A tryptophan on a strand of the target, a Halobacterial output domain-containing protein from Planctomycetia, lay where the CDR2 and CDR3 loops of a nanobody met. All structures and outcomes described here were computed, with each ranking drawn from a predicted interface and none from a measurement.

The target sequence: MTEPYDTPDQDAAPEILEAHWELEQVFQLFDDLSQGANVQHVQVRTASGGRAQDQSVTLLEAKELLKNGDARAIQIRYTFEAQDWCDTLMVKSDEVHIIRTRV

The starting nanobody: EVQLVESGGGLVKPGGSLRLSCAASGFTVSDYDMAWFRQAPGKEREFVSAIFISGNTMYARSVKGRFTISRDNAKNSLYLQMNSLRAEDTAVYYCAASETSTIIILERTYDYWGQGTLVTVSS

Structure prediction before any mutation:
């Protein structure tokens, strides 16, 4: 039994948002997500060990890794008001580049 | 009574610039998250840029590097400087404000809206 012909089509272009924030300002993002969103998955790429280390963590663990200077990238998947979002944080030497996409 | 009144729209050639203004009354612009949205004919309203109470800003990728959001507390106004305009920037632009500070941006999180100002980018 299959229903392949009822697959929803994408009617609108994906929404992509960008920001460049200082590290201290990014901590408010973590607080807002913990209070206002249903966080489904958090993944961190760390600098330690010299290997790519993408690991699933909690939102709080990711915030602490960022605070300690151990995170190179963080990806957060969450639901807010019935929309699914993915925030990708790329840590640079003096800022964090944030890309927010609707999934 | 909270009111937002946009101005500064008009006709401009591709590559040109405009500055939109949003005069606020009934609240102080620095106490609210504020944003610009736009709606082209036949399309859904879409996010353009936001400035949060903290002073942080966020932009749609399509306008990043060309548009700059700012506010002036002395004039109690929000601005959108629009440079390197393209035909696809043609839309009615709306100013919006929210009492609740959150950086999770959705149209429905904004409580107050202006009437809109038309920007047309055409040869």
């Amino acid at each position: 039994m299959t229903e392949p012909y009822d697959t929803p089509d994408q009617d609108a272009a994906p929404e992509i948002l960008e920001a460049h924030w200082e590290l201290e300002q990014v901590f408010q993002l973590f607080d807002d997500l913990s209070q206002g969103a249903n966080v489904q998955h958090v993944q961190v790429r760390t600098a330690s060990g010299g290997r790519a280390q993408d690991q699933s963590v909690t939102l709080l663990e990711a915030k602490e890794l960022l605070k300690n200077g151990d995170a190179r990238a963080i990806q957060i998947r969450y639901t807010f008001e019935a929309q699914d979002w993915c925030d990708t944080l790329m840590v640079k030497s003096d800022e964090v580049h944030i890309i927010r996409t609707r999934v | 009574e909270v009111q937002l009144v946009e101005s500064g729209g008009g006709l401009v050639k591709p590559g040109g610039s405009l500055r939109l203004s949003c005069a606020a009354s009934g609240f102080t612009v620095s106490d609210y998250d504020m944003a610009w949205f736009r709606q082209a004919p036949g399309k859904e309203r879409e996010f353009v840029s936001a400035i949060f109470i903290s002073g942080n800003t966020m932009y749609a990728r399509s306008v990043k590097g060309r548009f700059t959001i700012s506010r002036d507390n002395a004039k109690n106004s929000l601005y959108l400087q629009m440079n390197s305009l393209r035909a696809e920037d043609t839309a009615v632009y709306y100013c919006a404000a929210s009492e609740t500070s959150t950086i999770i941006i959705l149209e429905r999180t904004y409580d107050y809206w202006g009437q809109g100002t038309l920007v047309t980018v055409s040869s």

Numbering runs sequentially along each chain, without an antibody scheme. The tryptophan, Trp21, belonged to a target strand that paired with the nanobody's backbone. Nearby, the target offered a helix bearing Gln25, Leu29 and Asp32, and an aromatic patch around Phe80 and Trp85. Each mutant of the nanobody was compared with the parent, the best design up to that point.

The first mutant combined Phe52Leu, Ile104Trp and Arg108Asn. Phe52 in CDR2 had rested on target Trp21, while in CDR3 Ile104 met target Phe80 and Arg108 formed a salt bridge with target Glu81. It ranked worse. No reliable binding mode emerged, and the lost ring, added bulk and missing charge were all possible causes.

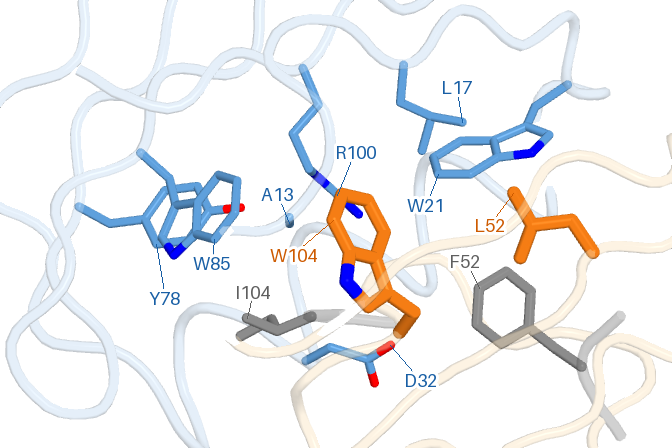
Ile104Trp and Phe52Leu, with old side chains in gray, new ones in orange, and target residues including Trp21, Tyr78 and Trp85 in blue. These views use one predicted model apiece and draw its polar contacts as dashes; some don't hold up in repeat predictions, and the text doesn't count them.

Thr102Tyr changed a CDR3 residue that only grazed target Asp32. The mutant ranked worse and could not be placed with confidence. There may have been too little room for a ring beside the helix.

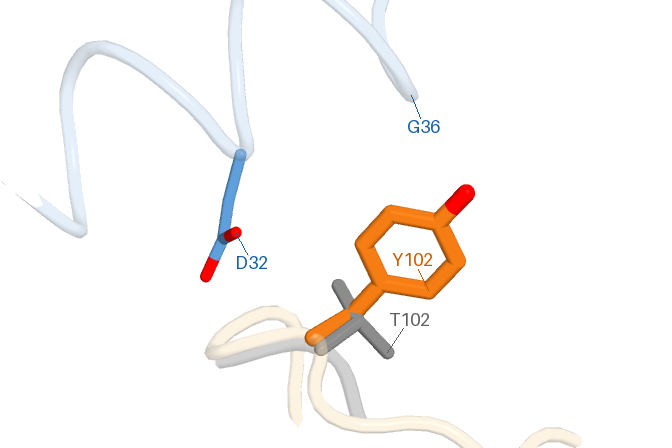
Thr102Tyr beside target Asp32 and Gly36.

Next came Met58Glu, Ile104Phe and Arg108Glu. Met58 in CDR2 had nestled among target Leu17, Ala19, Trp21 and Arg100, and the other two met target Phe80 and Glu81, respectively. This combination ranked worse, with an uncertain pose. A carboxylate in a largely nonpolar pocket could have been costly, as could another facing Glu81.

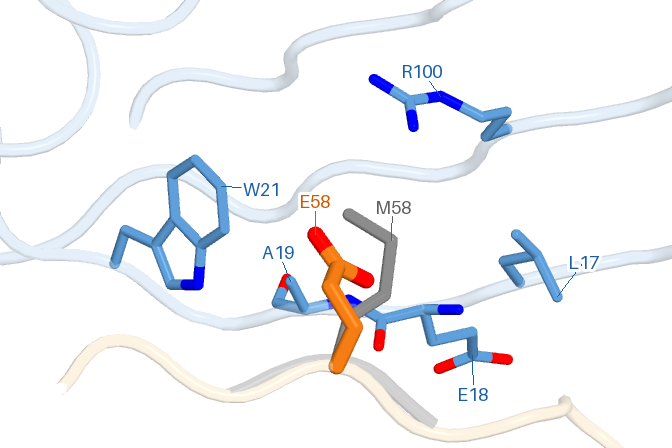
Met58Glu, laid onto the parent's pose, among target Leu17, Ala19, Trp21 and Arg100.

Asn56Ile, Tyr59Arg and Ile104Ala replaced a hydrogen-bond partner of target Gln25, a residue whose backbone paired with target Glu18, and a contact with target Phe80. The mutant ranked about the same and was not kept. Ile56 lay against target Trp21 and Gln25 without the hydrogen bond, and Arg59 preserved the pairing while adding a bond to the Glu18 backbone. Ala104 made no lasting contact, and binder Met58 lost touch with target Ala19. Gains and losses may have cancelled.

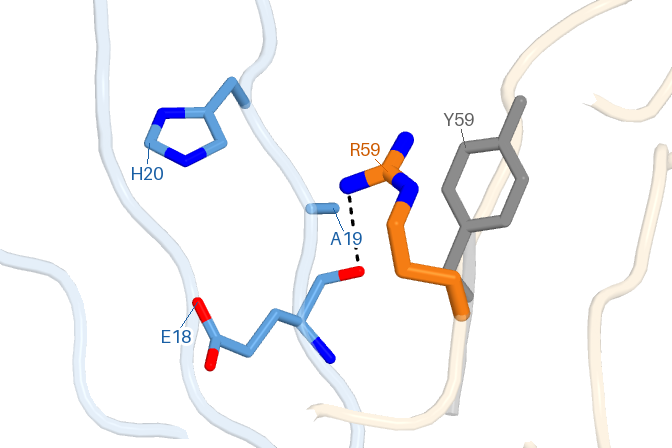
Tyr59Arg alongside target Glu18, Ala19 and His20.

Ile103Leu altered a CDR3 residue that sat against target Trp21, Leu29 and Asp32, with its backbone bonded to target Arg100. The mutant ranked far better and became the parent. Leu103 packed against Trp21, Gln28 and Leu29 of the target, and its backbone now bonded to Asp32 as well as Arg100, although binder Arg108 lost its salt bridge. Moving the side-chain branch one carbon outward probably let the loop settle more snugly against the helix.

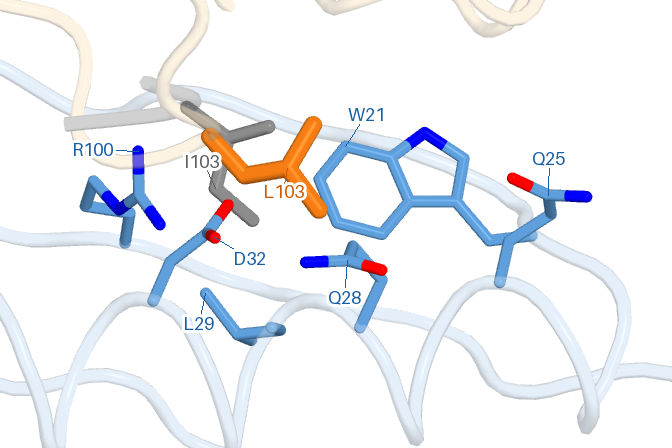
Ile103Leu amid target Trp21, Gln28, Leu29, Asp32 and Arg100.

Tyr59Asn, Thr102Trp and Thr109Arg were then made together. Tyr59 had paired with target Glu18, Thr102 had brushed target Asp32, and Thr109 in CDR3 had leaned on target Phe80. The result ranked far worse. Without a dependable pose, crowding by the new tryptophan was only one candidate explanation.

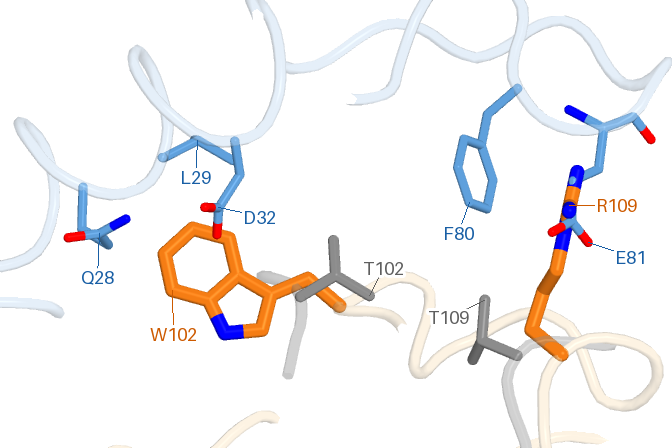
Thr102Trp and Thr109Arg, laid onto the parent's pose, near target Asp32, Phe80 and Glu81.

Another mutant carried Phe52Leu, Tyr59Arg and Thr102Glu, at positions facing target Trp21, Glu18 and Asp32, respectively. It ranked far worse, and its placement was unresolved. Arg59 had been tolerated in a different combination, so suspicion fell more on the lost ring or on an acid placed beside Asp32.

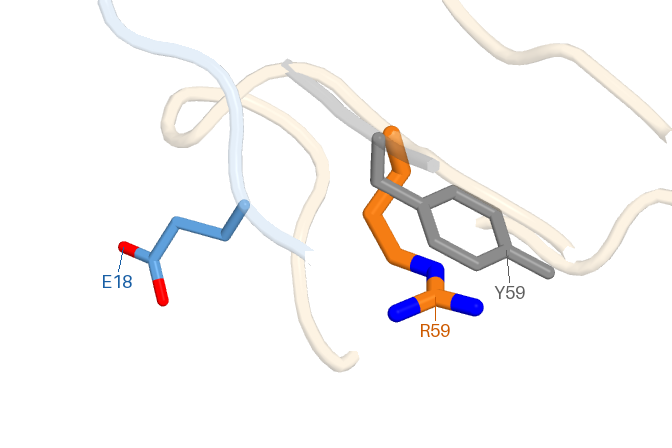
Tyr59Arg, laid onto the parent's pose, next to target Glu18.

Phe52Met, Thr57Ile and Met58Glu all changed CDR2 residues that touched target Trp21, Thr57 through a backbone hydrogen bond and the others through packing. Together they ranked far worse and gave no trustworthy complex. The cover over the tryptophan may have been disrupted, though the edits could not be judged separately.

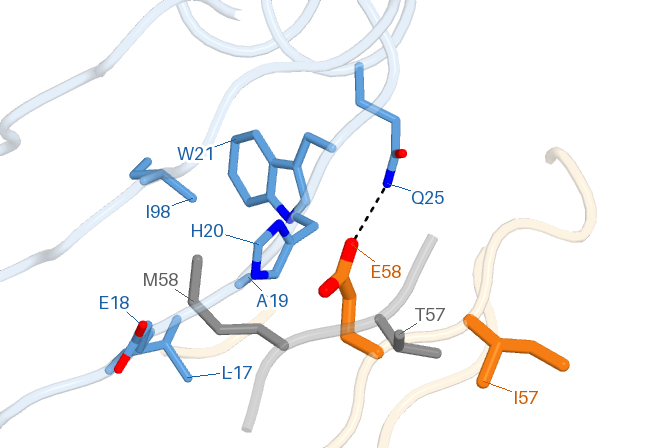
Met58Glu and Thr57Ile with target Leu17, Ala19, His20 and Trp21.

Asn56Tyr, Thr102Leu and Thr109Phe put larger side chains where small polar ones had met the target, at Trp21 and Gln25, the edge of Asp32, and Phe80, respectively. This mutant ranked far worse. Excess bulk was a plausible cause, but the modelled arrangement was too uncertain to locate a clash.

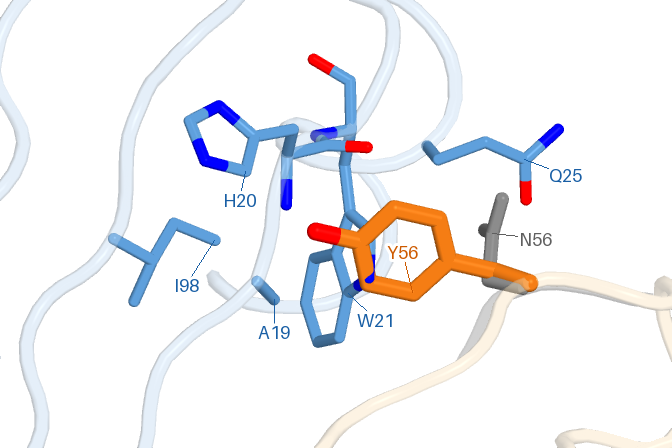
Asn56Tyr, laid onto the parent's pose, near target Trp21 and Gln25.

Met58Glu was next made alone, in the pocket lined by target Leu17, Ala19, Trp21 and Arg100. It ranked far worse, with no convincing pose, showing that this edit was harmful by itself. Glutamate is costly to strip of water, and the nearby arginine apparently could not repay that cost or replace methionine's nonpolar packing.

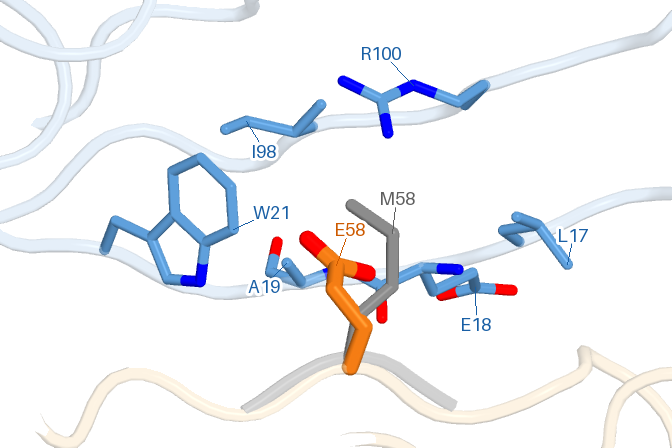
Met58Glu, laid onto the parent's pose, with target Leu17, Ala19, Trp21, Ile98 and Arg100.

Asn56Pro replaced the CDR2 residue that lay against target Trp21 and Gln25 and hydrogen-bonded to the latter. The mutant ranked better, and the edit was carried forward. Pro56 kept the packing without the hydrogen bond. Because proline restricts the backbone, it may have held the loop in a suitable shape.

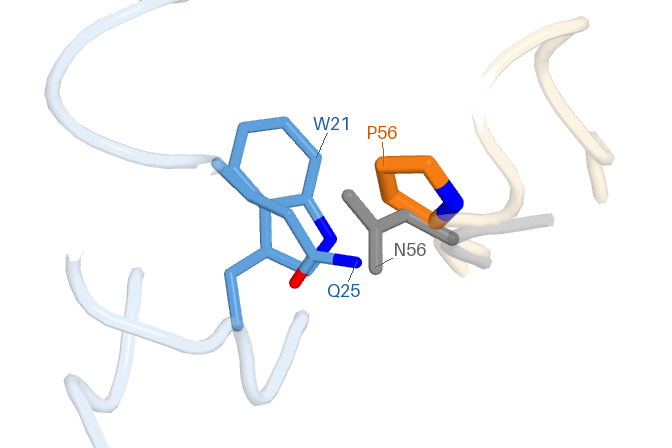
Asn56Pro against target Trp21 and Gln25.

Ile104Leu changed a side chain that, in this parent, reached target Asp32, Leu33, Tyr78 and Phe80. The ranking was essentially unchanged, and the parent stayed. Leucine touched the same residues, suggesting that this pocket accepted either isomer.

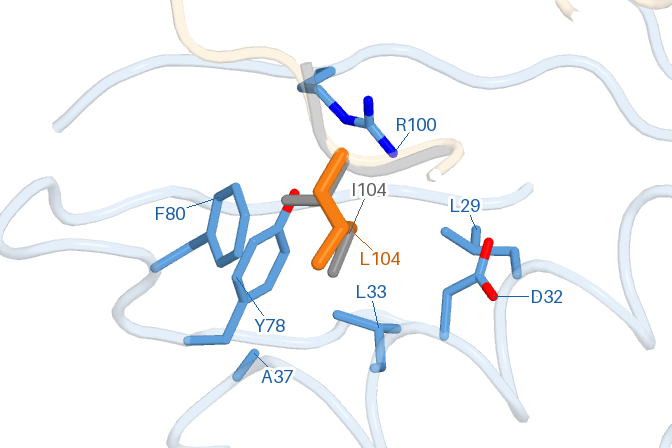
Ile104Leu among target Asp32, Leu33, Tyr78 and Phe80.

Ile104Leu was then joined by Ser101Asp and Leu106Pro. In CDR3, Ser101 had made no stable contact, whereas Leu106 had covered target Phe80, Glu81 and Trp85. Ranking better, this mutant became the parent with all three edits. Asp101 and Pro106 only skimmed the target, and Leu104 kept the same neighbors. Elsewhere, binder Ile105 gained packing on target Trp85, Glu107 a salt bridge to target Arg102, and Thr109 a hydrogen bond to target Glu81. The loop seemed to have rearranged, perhaps around the proline, but no single edit could be credited.

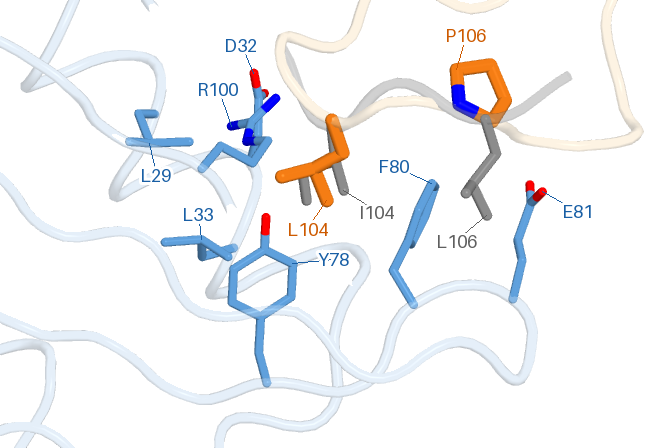
Ile104Leu and Leu106Pro with target Leu33, Tyr78, Phe80 and Glu81.

Glu107Ser removed the acid that paired with target Arg102 and rested on target Gln83. It ranked about level with the parent and was set aside. Ser107 formed hydrogen bonds with target Glu81 involving the backbone, which may have offset the lost salt bridge.

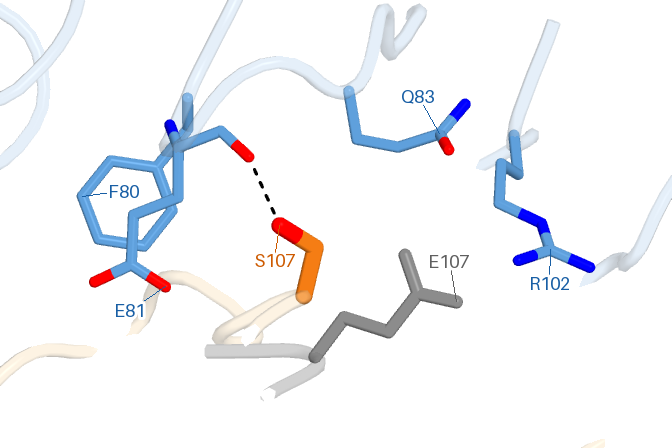
Glu107Ser near target Glu81, Gln83 and Arg102.

Tyr32Ala, Phe52Tyr and Thr109Arg spanned all three binder loops. Tyr32 in CDR1 had no persistent partner, Phe52 lay on target Trp21, and Thr109 bonded to target Glu81. The mutant ranked worse. Tyr52 still met Trp21, Arg109 made a salt bridge with Glu81, and Ala32 remained unengaged, so the contacts did not explain the decline.

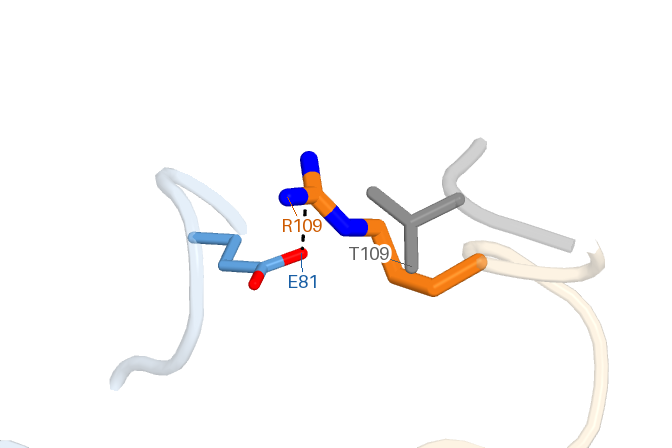
Thr109Arg facing target Glu81.

Ile105Asp put an acid in place of the CDR3 side chain resting on target Trp85. It ranked far worse. Asp105 lay against target Phe80 instead, close to the like charge of Glu81. Along the binder loop, Asp101 approached target Asp32, Leu103 traded its backbone bond to that residue for packing, and Leu104 left target Tyr78. Binder Lys64 also lost a salt bridge to target Glu18. Repulsion and lost hydrophobic contact probably unsettled the wider interface.

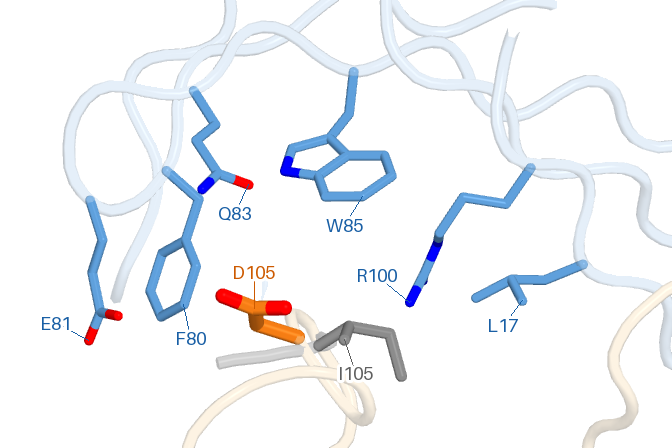
Ile105Asp with target Phe80, Glu81 and Trp85.

Tyr59Met changed the CDR2 residue whose backbone paired with target Glu18. The mutant ranked about the same and was not adopted. The bond persisted, as expected of an interaction that used no side-chain atoms.

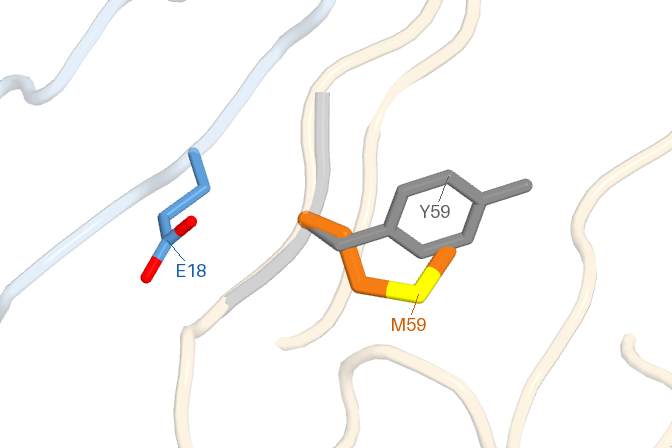
Tyr59Met beside target Glu18.

Ile105Gly, Arg108Glu and Thr109Arg came together in CDR3. Ile105 had covered target Trp85, while Arg108 lightly touched target Glu81 and Thr109 bonded to it. This mutant ranked far worse and had no well-defined pose. Glycine would remove packing and loosen the loop, though the charge changes could also have contributed.

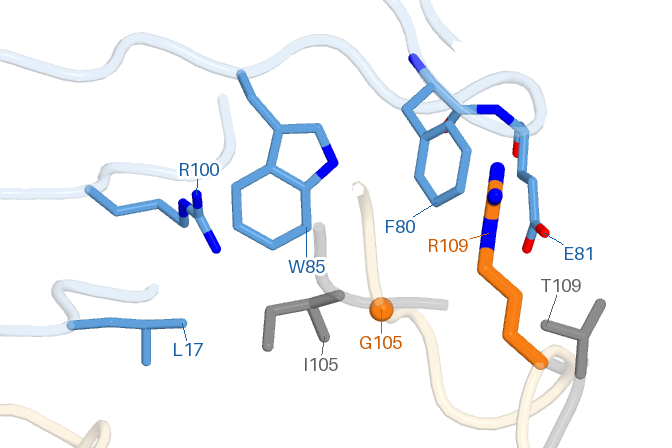
Thr109Arg and Ile105Gly, laid onto the parent's pose, near target Phe80, Glu81 and Trp85.

Tyr59Leu placed a branched side chain at the position paired with target Glu18. The ranking held roughly steady, and the parent was retained. The backbone bond survived again, while binder Met58 gained contact with Glu18 and binder Lys64 lost its hydrogen bond to target His20. The main chain seemed to matter more here than the side chain.

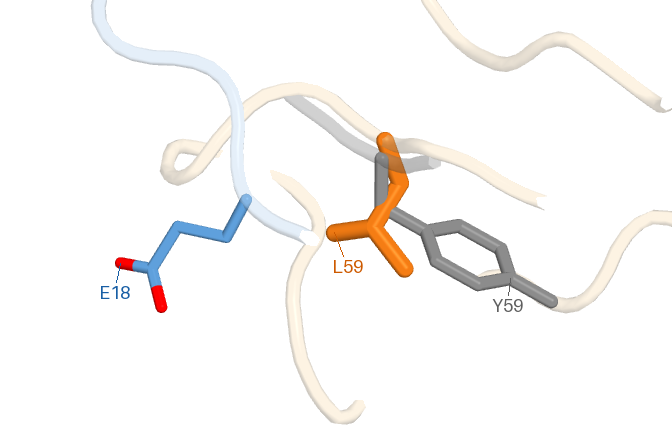
Tyr59Leu beside target Glu18.

The best design overall carried Asn56Pro, Ser101Asp, Ile103Leu, Ile104Leu and Leu106Pro. It ranked far better than the start, and its interface was predicted with confidence.

Its sequence: EVQLVESGGGLVKPGGSLRLSCAASGFTVSDYDMAWFRQAPGKEREFVSAIFISGPTMYARSVKGRFTISRDNAKNSLYLQMNSLRAEDTAVYYCAASETDTLLIPERTYDYWGQGTLVTVSS

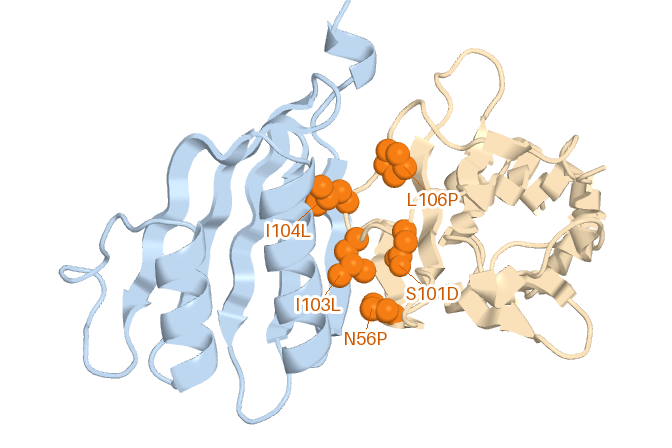
The final complex, with the target in pale blue, the binder in pale orange, and side chains that differ from the start as orange spheres.

The predictions favored a binder that surrounded target Trp21 with nonpolar side chains: phenylalanine at 52, proline at 56, methionine at 58 and leucine, in preference to isoleucine, at 103. Backbone bonds from binder Thr57, Tyr59 and Arg61 secured the target strand, with position 59 accepting varied side chains, while framework Arg61 and Lys64 supplied positive charge opposite target Glu18. In CDR3, the favored arrangement had leucine or isoleucine at 104 against target Leu33, Tyr78 and Phe80, and isoleucine at 105 on target Trp85. Binder Asp101 and Pro106 were supported only as part of a combination, and position 107 accepted either glutamate or serine.

The clearest things to avoid, for predicted binding, were acids at binder positions 58 and 105. Every mutant that enlarged Thr102 or replaced Phe52 or Thr109 also ranked worse, although only Thr102Tyr was tested alone. On that evidence, the predictions favored keeping the phenylalanine, leaving those threonines small, and reserving charge for the rim of the hydrophobic contacts.